# Side-chain edits in a minibinder against a DUF4440 domain-containing protein

The starting design was an 81-residue helical minibinder, modelled with its third helix lying across a DUF4440 domain-containing protein from Gammaproteobacteria. All structures and outcomes here were computed, and none was measured in an experiment.

Target sequence: MKKLFNILAVIGFIATGAASSAMADDTDATVVLNTVNATWNDTFNSGDSNALAALYAEDATLSPGNGTVLEGREAIASLFKSFVDSGVHNHTIETINAYHQQDQIVQIGKWQAQGTNEQQEIITFGGVLMTVIEKNADGQWITQSHIWNMGQ

Starting design: MTHEEAIRRIDEIIEAHPDEGKRFRELWEVEKARILELAKTSSESYVLQKIRFQLIIAIHAGGASDNQKEQLEELLEELRR

This is the structural model for those sequences.
Amino acid sequence: MKKLFNILAVIGFIATGAASSAMADDTDATVVLNTVNATWNDTFNSGDSNALAALYAEDATLSPGNGTVLEGREAIASLFKSFVDSGVHNHTIETINAYHQQDQIVQIGKWQAQGTNEQQEIITFGGVLMTVIEKNADGQWITQSHIWNMGQ
Amino acid sequence: MTHEEAIRRIDEIIEAHPDEGKRFRELWEVEKARILELAKTSSESYVLQKIRFQLIIAIHAGGASDNQKEQLEELLEELRR
Repeated sequence: MKKLFNILAVIGFIATGAASSAMADDTDATVVLNTVNATWNDTFNSGDSNALAALYAEDATLSPGNGTVLEGREAIASLFKSFVDSGVHNHTIETINAYHQQDQIVQIGKWQAQGTNEQQEIITFGGVLMTVIEKNADGQWITQSHIWNMGQ
Repeated sequence: MTHEEAIRRIDEIIEAHPDEGKRFRELWEVEKARILELAKTSSESYVLQKIRFQLIIAIHAGGASDNQKEQLEELLEELRR
């Protein structure tokens, strides 16, 4: 007997959906963060600050480490546009640790970026970030909160 | 522009608007002290890039008044290459 009889009572077609659902249940935080971080880095490095802000929830919070908090996509886009316009490039994120429960991942990561001086020397900066990333109803992992510091 | 000149320009923007941007003044005093310490052991280019980052943060998140933001944006544009 094919598994169809177990399903055909209902939906003969959704049977293959069950297999798809099982695959979706096994997403681990490392795979999610590799994708989320790569998308964030590529989007920032493309200079598309509006696309970058779209990776955040509409009510997302962000702190650039100065004791204040920005709220919402417009403020986030404007901040990152100014960094892009100032020549910040080659942004990377290396995950140090992740804490995953259900539809929420908290990442601790090391970020780096580069700029150039008047002599075209490469200047590297970095620090530690924390992001709270949440899976929305559409199954997309969206940044709800983002804070960083800058090392020395 | 040297980091000393950039710092002086920021201090002048704050002094020109003494009744505005109290939060920005407080944040800048802390960050200025850190930048001056950094300058003892770091290249001029690194120190200037740190100052540019602090200007961006001050403009967007740092409690500067609208008048201060306008002048900070002009300074930031002078520092860009």

In the middle of binder helix 3, Phe53 sat against the target's Phe83, Val88, Phe125 and Met150, with binder Ile56 and Ile57 packing nearby. Toward the start of the helix, Ser45, Tyr46, Gln49 and Lys50 met the target strand carrying Ile123 and the tail ending in Gln152. At the other end, binder His60 lay on the target helix around Ser78, and binder Ala61 on the loop around Pro64. From helix 4, Arg80 reached the target's Ser82, Asp85 and Ser86.

Each trial edited the parent sequence, meaning the best binder up to that point.

## The central patch and the binder's C-terminus

Trial 1 made Phe53Met, and computed binding went up sharply. Methionine kept the packing against target Phe83, Phe125 and Met150, while the ring's contact with Val88 disappeared. The gain probably came from fit, since a flexible nonpolar chain can settle among aromatic rings in ways a rigid phenyl group cannot. Met53 was carried forward.

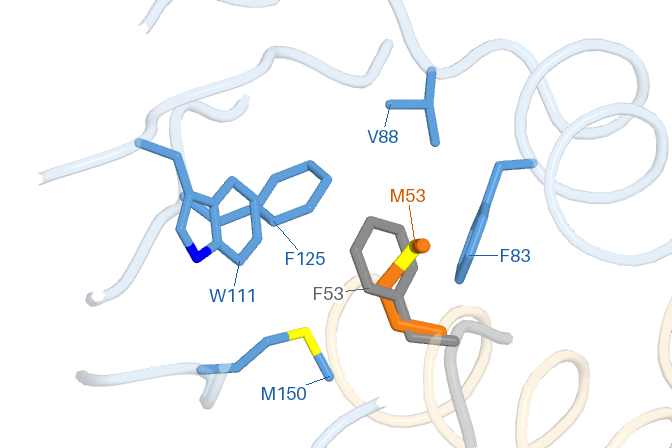
Phe53Met is shown with the old side chain in gray, the new one in orange, and target Phe83, Val88, Trp111, Phe125 and Met150 in blue. In every panel, a dashed line is a polar contact in that particular model; the discussion ignores those that don't recur across predictions.

Arg81Pro, in trial 2, left predicted affinity about the same. The binder's terminal arginine had only grazed target Glu118. Proline rested against Thr116 and Asn117, but binder Ser45 lost a hydrogen bond to target Glu121, and binder Arg80 stopped packing against target Ser86. Small gains and losses may have cancelled, and the edit was not kept.

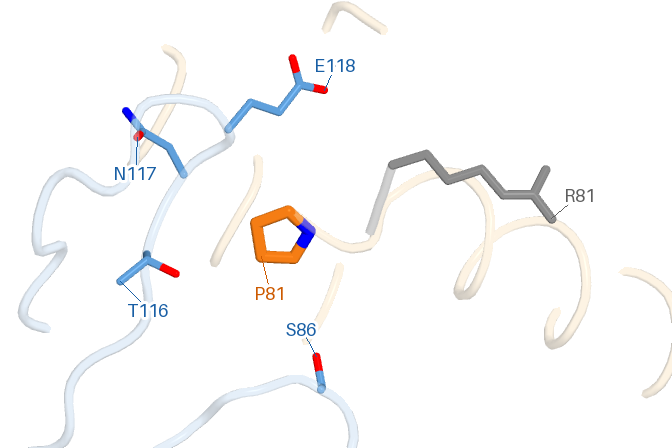
Arg81Pro is shown near target Ser86, Thr116, Asn117 and Glu118, with the old binder laid onto the new pose.

## The two ends of helix 3

Trial 3 introduced Lys50Thr, which was predicted to be harmless but no improvement. The lysine had hydrogen-bonded to the backbone of target Gly151, whereas the shorter threonine hardly reached Met150. That bond was apparently worth little, as is common when water can compete for both partners. The parent sequence kept Lys50.

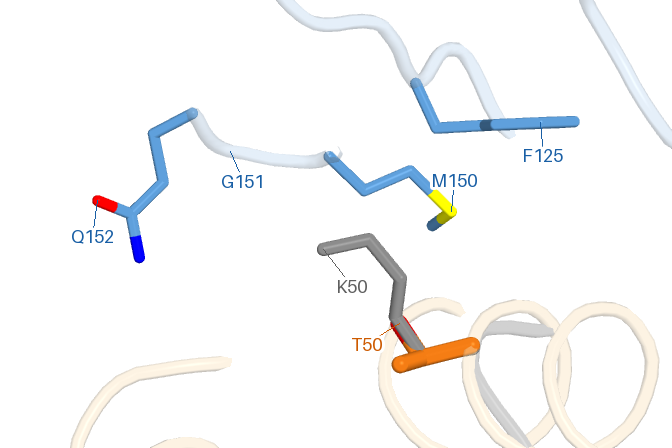
Lys50Thr is shown beside target Phe125, Met150, Gly151 and Gln152.

With His60Val in trial 4, predicted affinity was far lower. Histidine had hydrogen-bonded to target Ser78 and lain against Ser78, Leu79 and Ser82. Valine still touched Ser78 and Leu79, but lost both the bond and the reach to Ser82. A short, branched hydrocarbon seemed a poor substitute for a polar ring on this serine-lined surface, and His60 stayed.

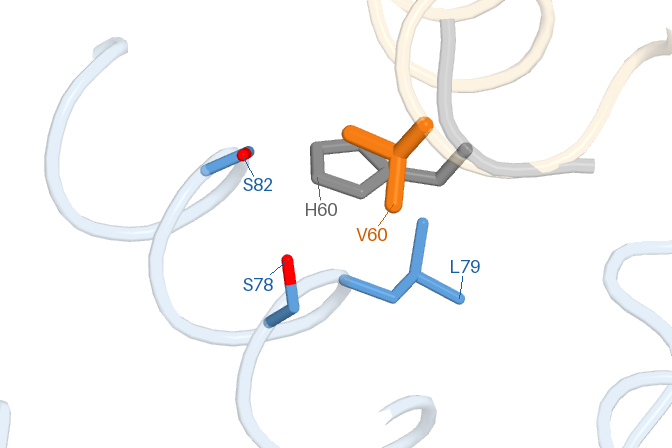
His60Val is shown against target Ser78, Leu79 and Ser82.

## The target's Pro64 loop and neighbouring helix

Trial 5, Leu27Tyr, underperformed the parent sequence in silico. From binder helix 2, the leucine had just brushed target Asn66 and Thr68. Tyrosine made fuller contact with Asn66, while binder His60 lost its packing against target Ser78 and gained a hydrogen bond to Ser82. The larger ring may have nudged the binder, though the contacts gave no clear explanation. The edit was dropped.

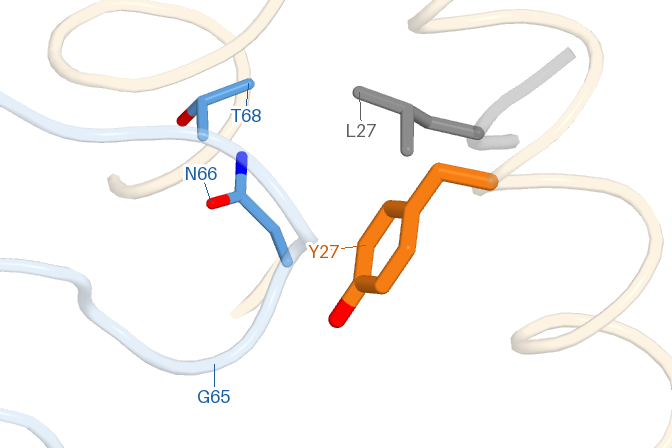
Leu27Tyr is shown next to target Gly65, Asn66 and Thr68.

In trial 6 the edit was Ala61Met, and computed binding went down steeply. Alanine, in the loop after helix 3, had nestled against target Pro64 and Leu70 while its backbone hydrogen-bonded to Asn66 and Thr68. The variant could not be placed reliably on the target and was discarded. A long side chain plausibly prevented the close approach that those backbone bonds required.

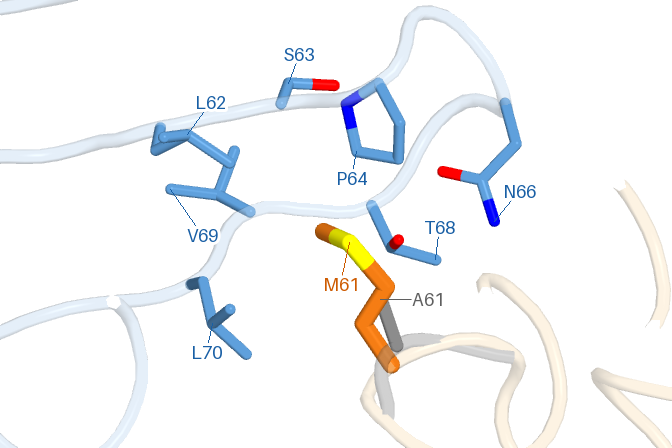
Ala61Met is shown with target residues including Pro64, Asn66, Thr68 and Leu70.

Ile56Trp, in trial 7, was predicted to be very harmful. Isoleucine had packed against target Ser82 and Phe83, and with tryptophan no dependable binding arrangement emerged. The likely cause was too little room for an indole ring between the two helices. The parent sequence was unchanged.

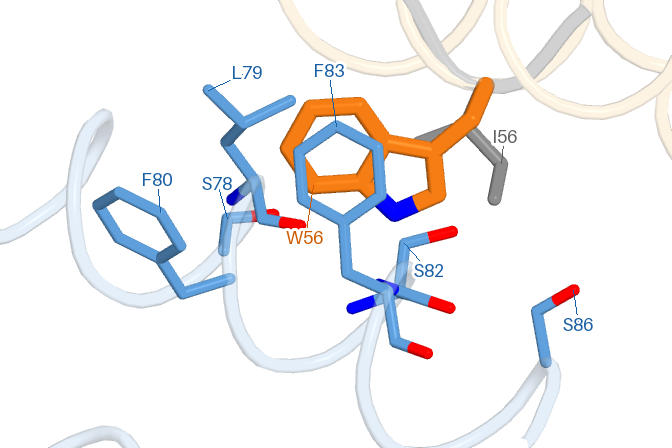
Ile56Trp is shown near target Leu79, Ser82, Phe83 and Ser86, with the variant laid onto the earlier design's pose.

## The target's strands, tail and loop

Trial 8 combined Tyr46Glu with Gln49Phe, a pair expected to reduce affinity. Tyr46 had covered target Ile123, Phe125 and Gln152 and hydrogen-bonded to the backbone of Gly151 and Gln152. Glutamate made no lasting contact. At binder position 49, phenylalanine kept glutamine's packing against target Ile123 and Phe125 and added Gly115. Losing the tyrosine looked like the larger cost, but neither edit was tested alone, and neither was kept.

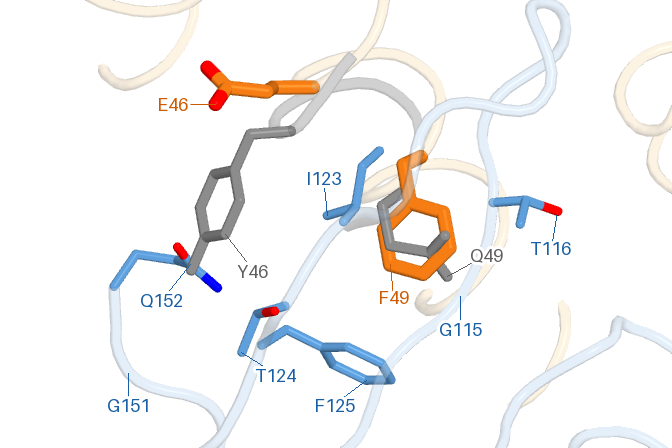
Tyr46Glu and Gln49Phe are shown with target residues including Gly115, Ile123, Phe125, Gly151 and Gln152.

Leu38Arg and Ala61Met came together in trial 9, and predicted affinity was much lower. In the parent sequence, Leu38 only skimmed target Gln152, while Ala61 sat snugly on the target's Pro64 loop. The variant had no trustworthy placement and was set aside. Because Ala61Met had done the same alone, the trial said little about arginine at position 38.

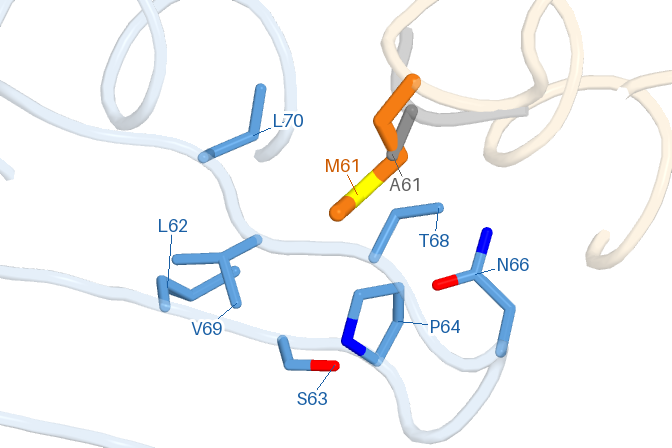
Ala61Met, one edit of the pair, is shown near target Pro64, Asn66, Thr68 and Leu70.

Trial 10 paired Leu27Phe with Ala61Phe, and computed binding went down. Binder Phe27 leaned on target Asn66. Phe61 spread over target Leu62, Ser63, Pro64, Thr68, Leu70 and Leu79, keeping the backbone bond to Thr68 but losing the one to Asn66. A large residue could therefore be accommodated at position 61, at least in this pairing, yet the broader contact brought no net benefit. The cost could not be assigned to either edit, and both were dropped.

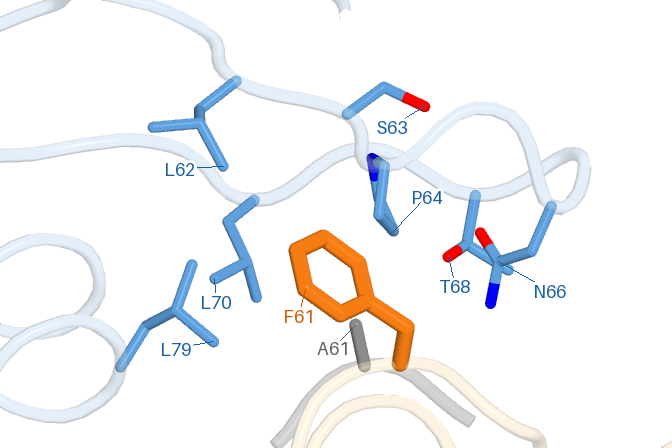
Ala61Phe is shown among target Leu62, Ser63, Pro64, Asn66, Thr68, Leu70 and Leu79.

## Around target Phe83 and Ser86

Arg80Lys, in trial 11, made no appreciable difference to computed binding. Like arginine, lysine hydrogen-bonded to the backbone of target Asp85 and lay against Ser86, although the packing against Asp85 went away. Another long, positively charged donor seemed able to do the same job. The parent sequence retained Arg80.

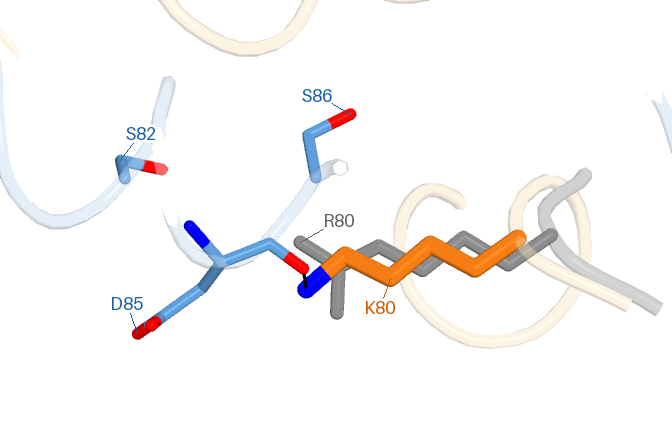
Arg80Lys is shown beside target Ser82, Asp85 and Ser86.

Trial 12 made Met53Glu, which was expected to reduce affinity severely. Methionine had been surrounded by target Phe83, Phe125 and Met150, and the glutamate variant gave no credible complex. Burying a carboxylate there would mean stripping away its water without supplying a polar partner, which probably explained the result. Met53 stayed.

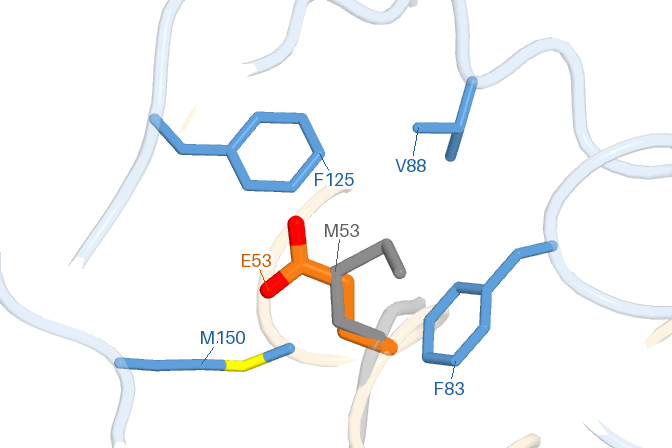
Met53Glu is shown with target Phe83, Val88, Phe125 and Met150.

Ser45Ala plus Met53Phe, in trial 13, underperformed by a wide margin in silico. Alanine still touched target Ile123 but could not make serine's hydrogen bonds to Asn117 and Glu121. Phe53 resumed its original contacts, including target Val88, and binder Tyr46 came off target Phe125. Trial 1 suggested that the return to phenylalanine could account for a large drop by itself, so the value of the serine's bonds remained uncertain. Neither edit was kept.

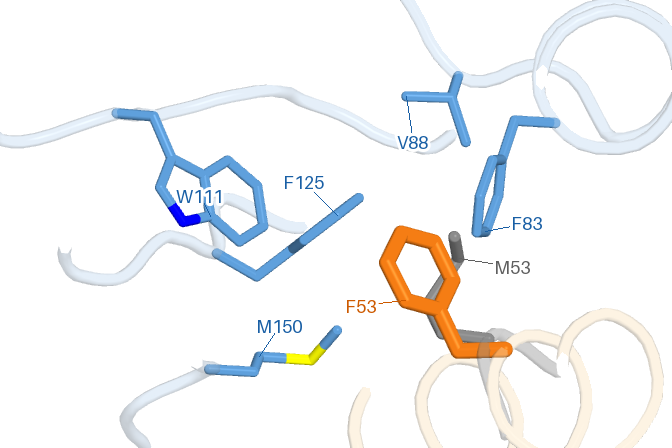
Met53Phe is shown among target Phe83, Val88, Trp111, Phe125 and Met150.

In trial 14, Arg80Pro was predicted to be harmful. Arginine's hydrogen bond to the backbone of target Asp85 and its packing against Asp85 and Ser86 vanished, and proline made no stable contact in their place. Together with the lysine result, this suggested that reach and a hydrogen-bond donor mattered here. Proline may also have disturbed the end of helix 4. The edit was rejected.

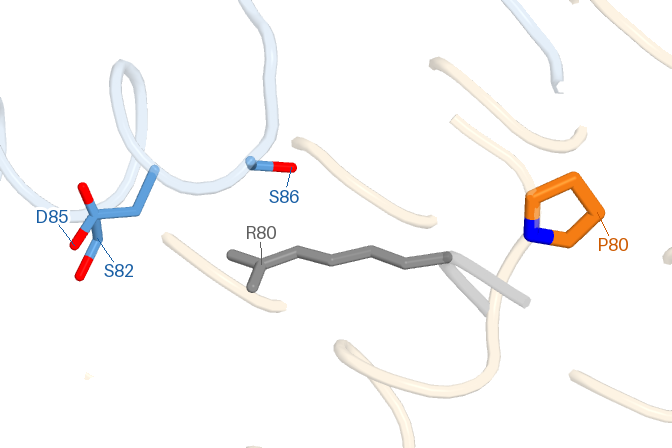
Arg80Pro is shown near target Ser82, Asp85 and Ser86.

## Along the contact face of helix 3

Trial 15 introduced Lys50Tyr, and predicted affinity was higher. Lysine's bond to the backbone of target Gly151 gave way to tyrosine packing against Met150. Elsewhere, binder His60 gained a hydrogen bond to target Ser82, and binder Tyr46 lost one to the backbone of target Gln152. Both shifts had also accompanied the neutral Lys50Thr, so the likelier source of the gain was the aromatic ring lying on a methionine that threonine had scarcely reached. Tyr50 joined the parent sequence.

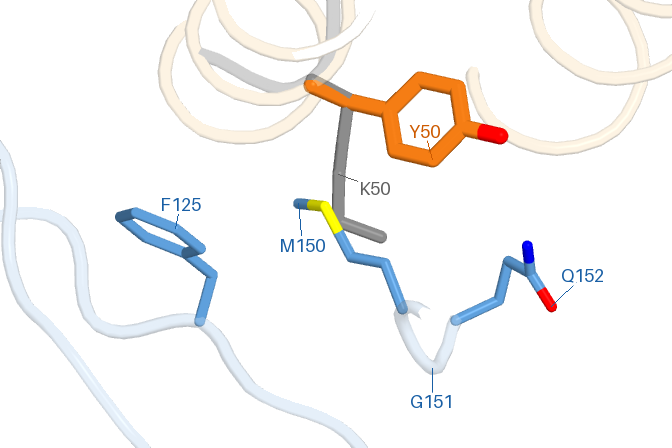
Lys50Tyr is shown beside target Phe125, Met150, Gly151 and Gln152.

With Arg34Leu and His60Ala in trial 16, computed binding fell a long way. Binder position 34 had no persistent target contact before or after. His60 had packed along the target helix and hydrogen-bonded to Ser78 and Ser82, whereas alanine merely grazed Leu79. Binder Ala61 also lost its backbone bond to target Asn66. This was consistent with His60Val, though an effect of Arg34Leu on the binder's own fold could not be excluded. Both edits were discarded.

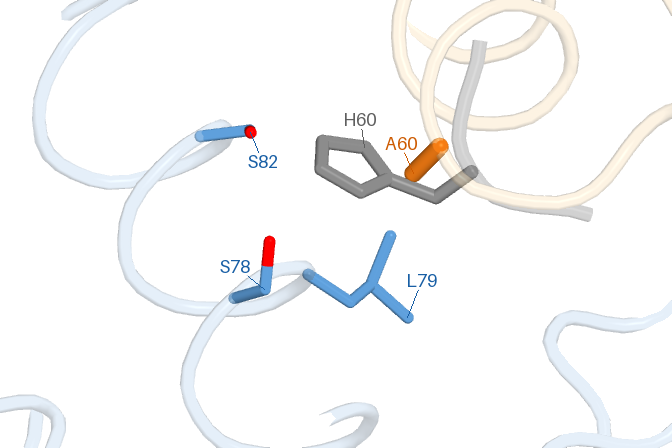
His60Ala is shown against target Ser78, Leu79 and Ser82.

Arg52Lys, in trial 17, was predicted to be harmless, with no clear gain. Arginine had made only glancing contact with target Ser86, Asn117 and Ile123, and lysine was similarly loose near Ser86 and Thr116. Swapping one positive side chain for another at the rim apparently mattered little, and the parent sequence stayed as it was.

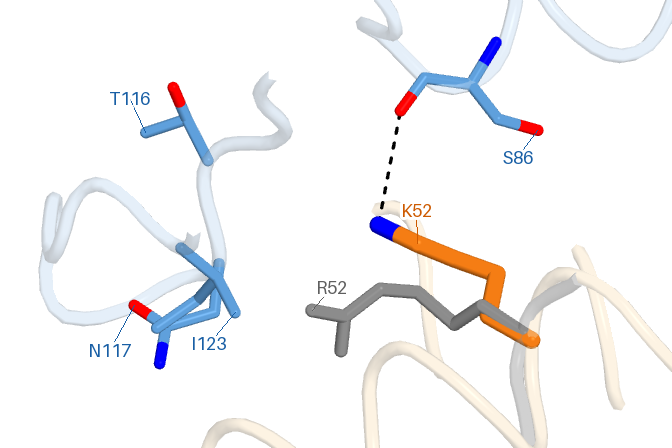
Arg52Lys is shown with target Ser86, Thr116, Asn117 and Ile123.

Trial 18 combined Arg52Lys with Ile56Pro and outperformed the parent sequence in silico. Lys52 now hydrogen-bonded to the backbone of target Thr116, and proline kept isoleucine's packing against Ser82 and Phe83. Binder Arg80 gained hydrogen bonds to target Ser82 and Ser86, although some contacts were lost, including the bond from binder Ser45 to target Glu121.

Since Arg52Lys alone had been neutral, the gain pointed to Ile56Pro, either by itself or together with the lysine. Proline usually strains a helix, but here its compact ring or a slight bend may have let neighbouring residues sit better. Both edits were kept.

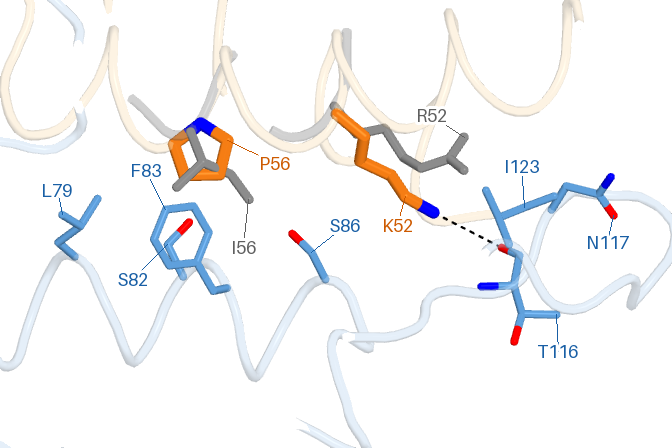
Arg52Lys and Ile56Pro are shown with target residues including Ser82, Phe83, Ser86 and Thr116.

## The whole interface

The best design overall came from trial 18 and carried Lys50Tyr, Arg52Lys, Phe53Met and Ile56Pro. Its predicted affinity was far higher than that of the starting design, and its interface was modelled with confidence.

Final design: MTHEEAIRRIDEIIEAHPDEGKRFRELWEVEKARILELAKTSSESYVLQYIKMQLPIAIHAGGASDNQKEQLEELLEELRR

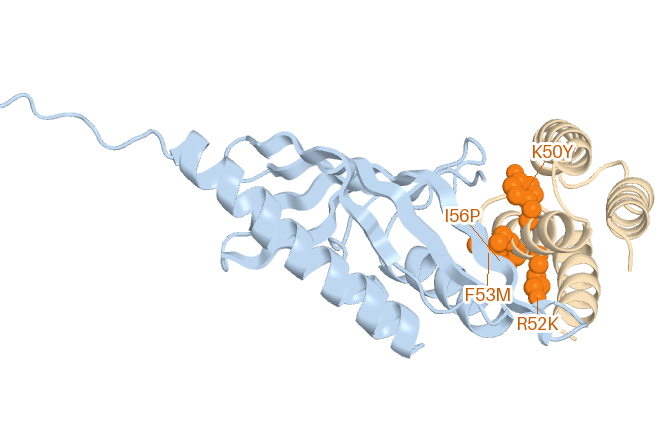
The final complex is shown with the target in pale blue, the binder in pale orange, and the side chains that differ from the start as orange spheres.

The predictions favored an interface carried by binder helix 3, with a flexible nonpolar residue at position 53 facing target Phe83, Phe125 and Met150. Methionine ranked far above both phenylalanine and glutamate there. Around it, they favored tyrosine at 50 to cover target Met150, a compact residue at 56 (proline, alongside Lys52), and histidine's polar ring at 60 against the target helix. At the edges, they preferred a small alanine at 61, close to the target's Pro64 loop, and a long positive donor at 80, either arginine or lysine. Keeping Tyr46 against the target's strand and tail also looked useful, though that rested on a paired edit.

The changes to avoid, by these predictions, were a negative charge in the central patch, bulky side chains at binder positions 27, 56 and 61, and short replacements for His60 or Arg80.